User: The target is an ArsR-family DNA-binding transcriptional regulator from Actinomycetes: MSDGVFAALANPTRRAVLTLLQRNGPMAVGDIAAALDVVGPTLSGHLKVLRAADLVDTRRQGTTIRYVTKMSVLEGAIAELMENMRLGARNGEVSDGDD
The starting nanobody, numbered sequentially, is: QVQLVESGGGLVQPGGSLRLSCVASGFTYDPNVVYARGWFRQAPGKEREGLSRIIDFLSDFTSYSDSVKGRFTISRDNAKNTVYLQMNSLKPEDTAVYYCARIDIVYGTGEKEYYWGQGTQVTVSS

Here is the predicted structure of the unmutated complex.
């Protein structure tokens, strides 16, 4: 459900993490921390929140864990939110935009 | 106050092209808001149809209805507060009033605000 997605994205650092991963592809936590100038424990907390919302996945490469954005989850959450918020609504009516 | 104004409609022959613009005035960017912008149309006696959406969320997410996919392209220019719909290979079935719409969604709370333009007529006829 997309409720967890929007809660996870209320924090600007978590949004920056997703943007960085989208631009650069899979990244290890240390590289994310350096790129965003965020201390490791704080970043690890943000990554936990993003993972719990299913917005990131992990890939193991030897002893290194790399994070990747789950674009399909992000796109699905946005599409669902748009449907629930009646933009382009299934009824074709536009009377709910009254101030 | 925020106001959406469409332009670029008119009469065009089948196979022709038009570029619609939707300008937002009274708008101030807020990084804590997701901006979803889209194009819709309504032909007489028919329900409003969503054509294309562009969501300014981390990166641009675009989608198209099957009826326009491959023929229409949505784009944006945030410096001008404008969203565009490039319409190619127009058919008589594309005749309708075209509306731009926008929904502003606050992160965390999901609070939302809707904005609709007044519409611009597109007529595809020989």

Advisor: All structures and binding effects here are predictions, so experiments might show something different.

User: What do the binder replacements I55W and G108M do?

Advisor: Predicted affinity falls. Binder Ile55 originally rests against target Ile78 and Met82, and Gly108 forms a backbone hydrogen bond with target Phe6. The variant has no reliable placement. Both replacements add bulk, so either could crowd the interface.

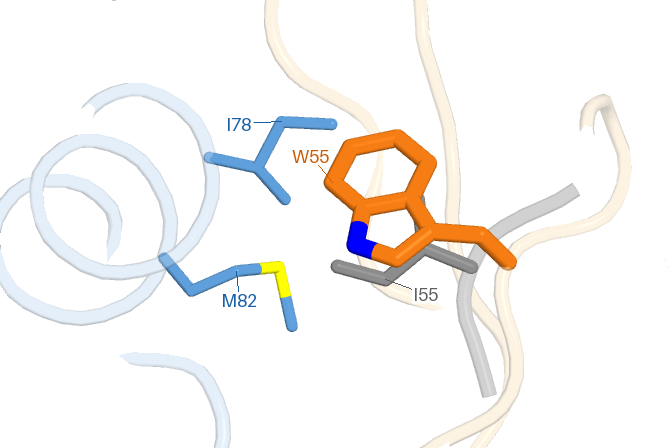
I55W overlaid on the earlier pose, with the old side chain gray, the new one orange, and target Ile78 and Met82 blue. Only one of the repeated predictions is pictured each time, with dashes for its possible hydrogen bonds; the text goes by what most predictions agree on, which may be fewer bonds.

User: What about Y115I?

Advisor: It outperforms the start in silico and becomes the baseline. In CDR3, Tyr115 has no lasting target contact, and isoleucine only grazes target Met85. The benefit may come from a shift in pose: binder Phe40 meets target Arg86, and binder Glu47 and Arg53 form salt bridges with target Arg90 and Glu75, respectively.

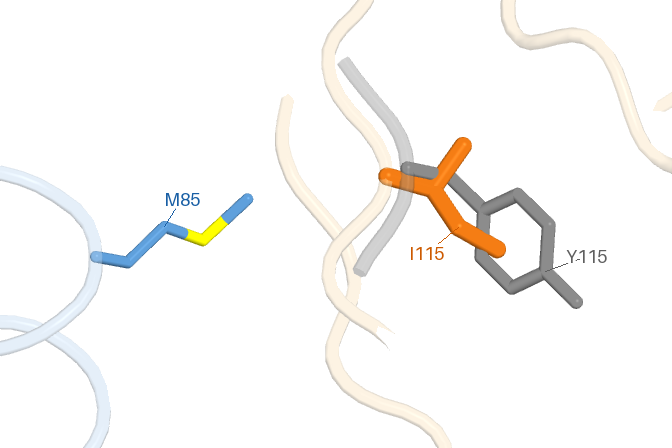
Y115I beside target Met85, with the old binder overlaid on the new pose.

User: How do I105L and I115V fare together?

Advisor: Computed binding goes down sharply. Binder Ile105 normally sits against target Phe6 and Leu81, while Ile115 skims target Met85. No convincing complex forms after the replacements. Both preserve hydrophobicity, which suggests that shape matters at one or both positions.

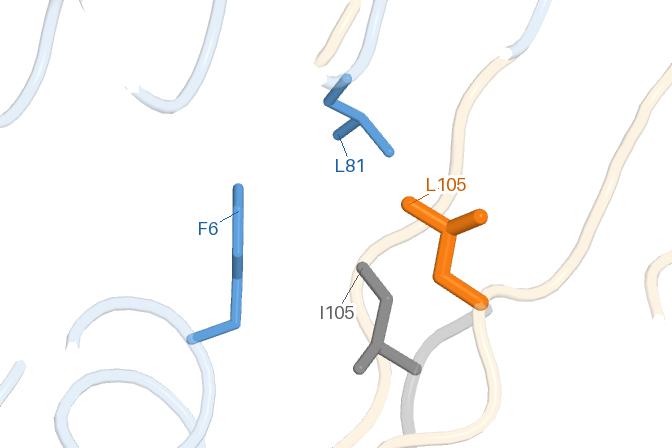
I105L with target Phe6 and Leu81.

User: And a step with Y29D and I103M?

Advisor: It comes out behind in the prediction. Binder position 29 loses its faint contact with target Arg15. Binder Ile103 spans target Leu81, Met82 and Met85, whereas methionine retains only Met85, and the pose moves. Branched isoleucine may fill this patch better, although the two effects cannot be separated.

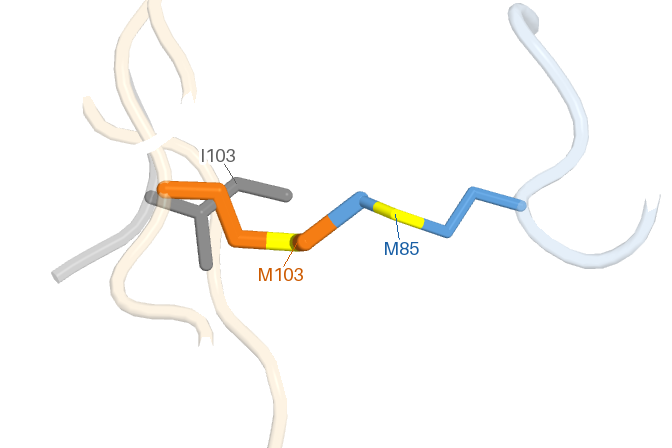
I103M near target Met85, with the old binder superimposed on the new pose.

User: What happens with F57G and Y107L?

Advisor: Predicted affinity falls steeply. In the baseline, binder Phe57 lies against target Leu9 and Arg15, and Tyr107 against target Ala10. The variant cannot be placed with confidence. Glycine removes a whole ring and may loosen CDR2, but Y107L could also contribute.

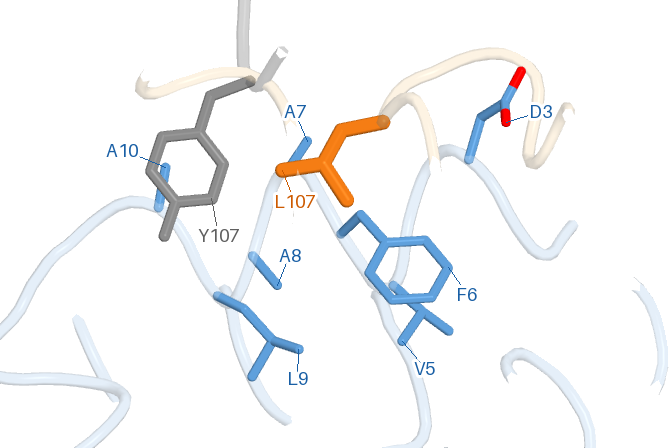
Y107L overlaid on the earlier pose, near target Phe6, Leu9 and Ala10.

User: What about F61N with K112S?

Advisor: Computed binding is about level, and the baseline stays. Binder Phe61 contacts target Met71 and Glu75; asparagine gives up Met71 but hydrogen-bonds to Glu75. Binder Ser112 lacks lysine's salt bridge to target Asp3, while Tyr114 gains contact with target Asn84. The gains and losses may cancel.

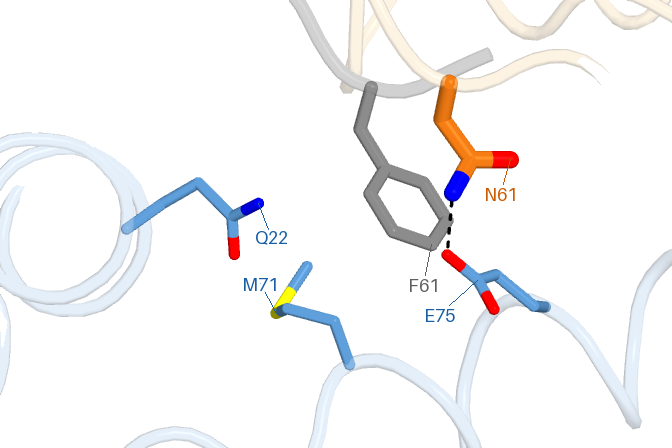
F61N with target Gln22, Met71 and Glu75.

User: And F61E alone?

Advisor: It underperforms badly in silico. The binder's ring against target Met71 and Glu75 is gone, and no dependable pose emerges. Since neutral asparagine is tolerated here, at least alongside K112S, repulsion between the new glutamate and target Glu75 is a plausible cause.

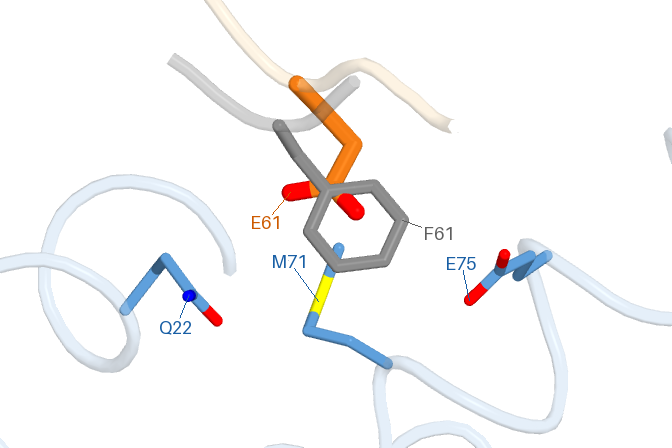
F61E overlaid on the earlier pose, beside target Gln22, Met71 and Glu75.

User: How do F57Y and A101V compare with the baseline?

Advisor: They roughly tie in the prediction and are not kept. The binder's ring at 57 trades target Leu9 and Arg15 for Met71 and Leu74. Binder Val101 reaches target Met82 in addition to alanine's partner, Met85. Losses elsewhere, including binder Arg53 against target Ile78, may offset that extra packing.

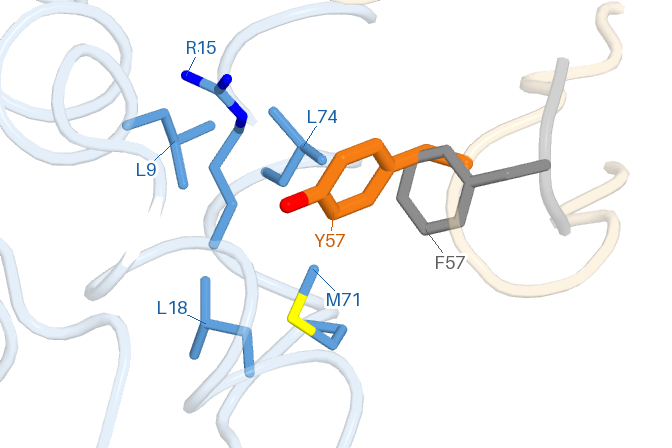
F57Y among target Leu9, Arg15, Met71 and Leu74, with the old binder overlaid on the new pose.

User: What do G38V and Y114F do?

Advisor: Computed binding goes down. Binder Val38 engages target Met82 more fully than glycine does, and Phe114 keeps tyrosine's contact with target Met85. However, binder Arg53 and Ser63 lose their polar links to target Glu75, which may outweigh the gain. Neither replacement can be singled out.

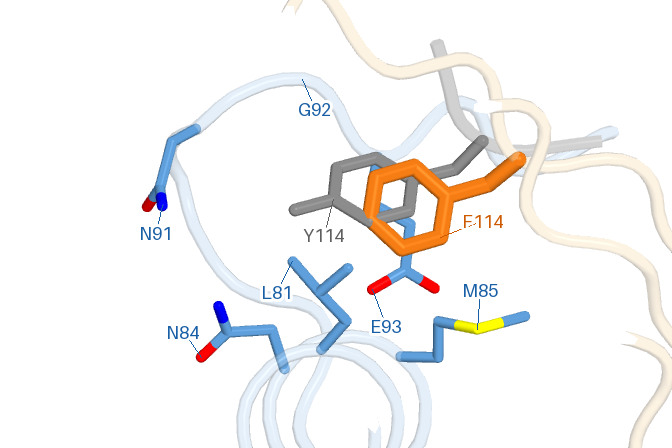
Y114F near target Leu81, Asn84 and Met85.

User: What about I55L?

Advisor: It comes out far behind in the prediction. Ile55 in CDR2 nestles against target Leu74 and Ile78, while the leucine variant finds no settled placement. The two side chains are the same size but branch differently, so this helix surface seems to select for shape.

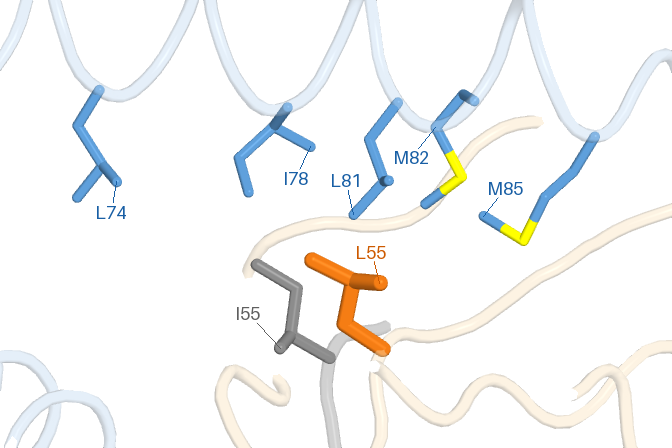
I55L with target Leu74, Ile78, Leu81, Met82 and Met85.

User: And G38P with F57L?

Advisor: Predicted affinity falls a long way. Beforehand, binder Gly38 brushes target Met82 and Phe57 covers target Leu9 and Arg15; afterward, the pose is uncertain. Proline restricts the backbone and might disturb the fold, though the lost ring may also matter.

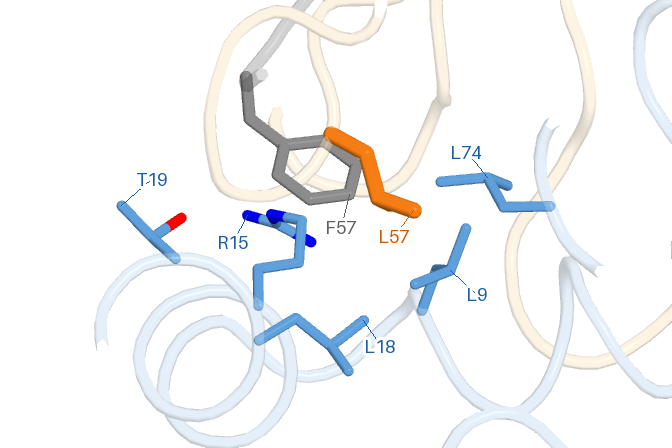
F57L superimposed on the earlier pose, near target Leu9, Arg15 and Leu74.

User: What if F57L is paired with Y114H?

Advisor: That step underperforms in silico. Binder Leu57 keeps target Leu9 but exchanges Arg15 for Leu74, and His114 stays on target Met85. The binder moves, and its Glu47 loses a salt bridge to target Arg86. The milder loss hints that proline adds to the previous step's damage.

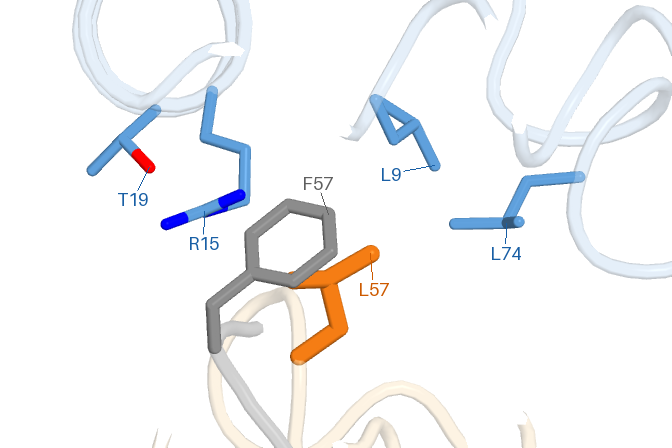
F57L with target Leu9, Arg15, Thr19 and Leu74.

User: How about L58V and V106R?

Advisor: Predicted affinity rises, making this the baseline. Binder Leu58 contacts target Thr19 and Met71, whereas valine meets Leu18, Thr19 and Gln22. Its neighbor Phe57 gains target Met71 and Leu74, perhaps because valine leaves room. Binder position 106 has no persistent partner before or after, so contacts cannot explain any contribution from arginine.

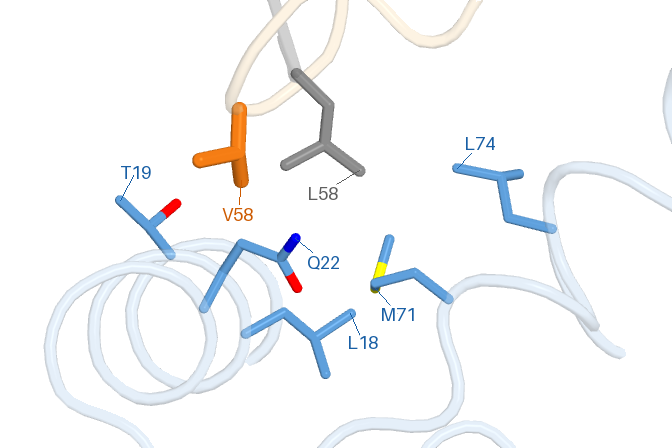
L58V among target Leu18, Thr19, Gln22, Met71 and Leu74.

User: What happens with R106V and Y107L?

Advisor: Computed binding goes down heavily. Binder Tyr107 now lies across target Leu9, Ala10 and Arg15, while Arg106 has no stable contact. The variant yields no trustworthy pose, leaving it unclear whether the smaller side chain at 107, the lost charge or their combination is responsible.

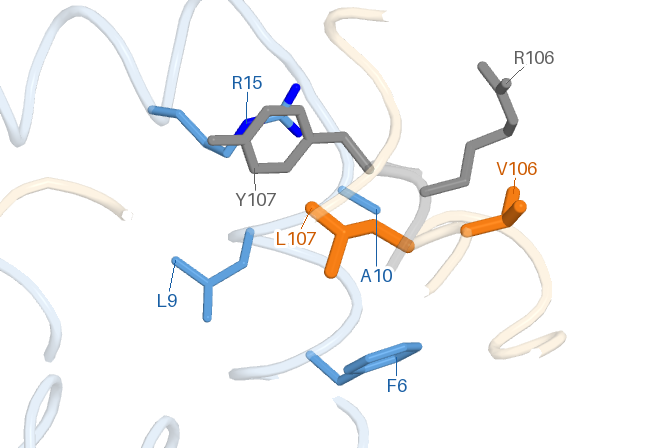
Y107L and R106V with target Phe6, Leu9, Ala10 and Arg15.

User: And R37M with G110S?

Advisor: The pair underperforms by a wide margin in silico. Binder Arg37 and Gly110 only graze target Met82 and Phe6, respectively, yet the variant has no clear placement. Such light contacts do not explain the loss; these residues may instead support the shape of the loops.

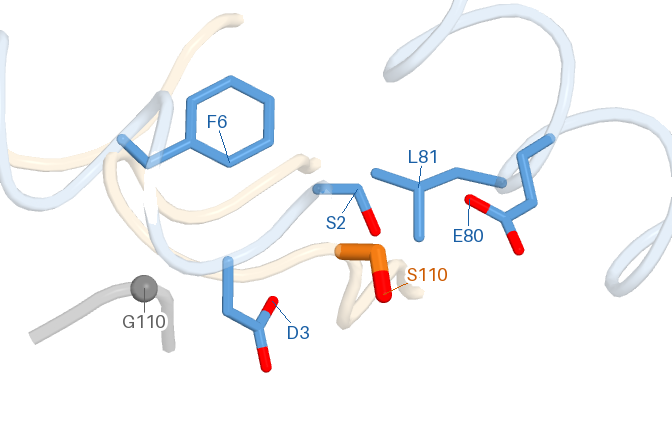
G110S overlaid on the earlier pose, near target Asp3, Phe6 and Leu81.

User: What do V58L and Y107L do?

Advisor: They come out ahead in the prediction, and both are kept. Binder Leu107 retains target Leu9 and Ala10 and trades Arg15 for Phe6, a nonpolar setting that suits leucine. Binder Leu58 keeps target Leu18 and takes up Arg15 instead of Thr19 and Gln22, while binder Ser59 gains a hydrogen bond to target Gln22. Given the earlier steps with Y107L, its value seems to depend on the residues at binder positions 57, 58 or 106.

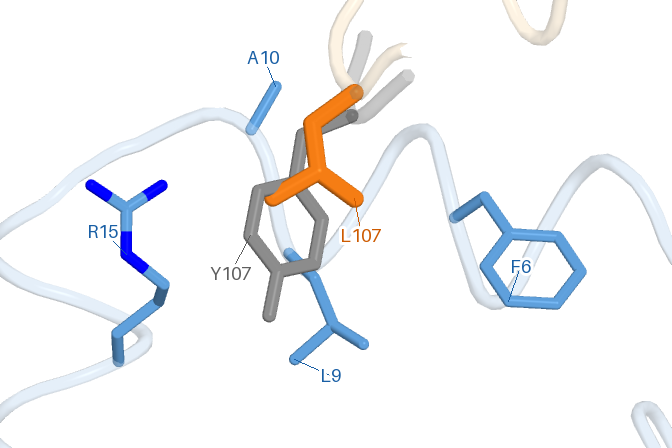
Y107L beside target Phe6, Leu9, Ala10 and Arg15.

User: Which design ranks highest overall?

Advisor: The one carrying Y115I, V106R and Y107L, with leucine back at 58: QVQLVESGGGLVQPGGSLRLSCVASGFTYDPNVVYARGWFRQAPGKEREGLSRIIDFLSDFTSYSDSVKGRFTISRDNAKNTVYLQMNSLKPEDTAVYYCARIDIRLGTGEKEYIWGQGTQVTVSS

It far outperforms the start in silico, and its interface is predicted with moderate confidence.

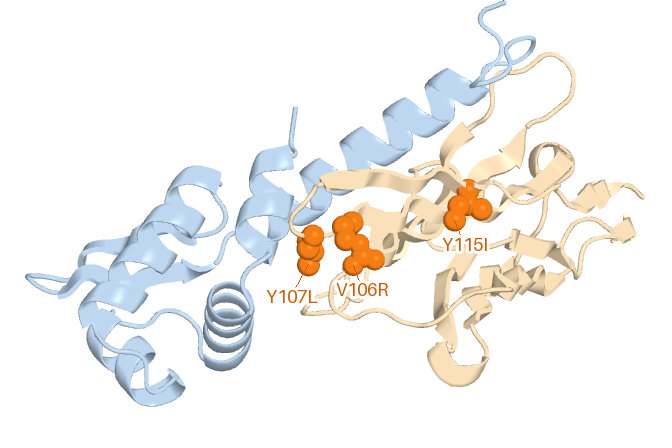
The final complex, with the target pale blue, the binder pale orange and side chains that differ from the start as orange spheres.

User: What does this target want from a binder?

Advisor: The predictions favor closely fitting hydrophobic side chains along its helices. In CDR3, Ile103 and Ile105 together cover target Phe6, Leu81, Met82 and Met85, while Leu107 meets target Phe6, Leu9 and Ala10. In CDR2, they favor isoleucine at 55 against target Ile78, an aromatic ring at 57 near target Leu9 and Arg15, an aliphatic residue at 58 against target Leu18, and a neutral one at 61 beside target Glu75.

Polar contacts border this core: binder Glu47, Ser59 and Lys112 pair with target Arg86, Gln22 and Asp3, respectively.

The predictions argue most directly against leucine at binder position 55 and negative charge at 61. Paired replacements also suggest caution about removing the ring at 57, reshaping Ile103 or Ile105, or altering Arg37, Gly38 or Gly110. Leu107 is favored only in the variant that also has Phe57, Leu58 and Arg106, so those binder residues are best kept together.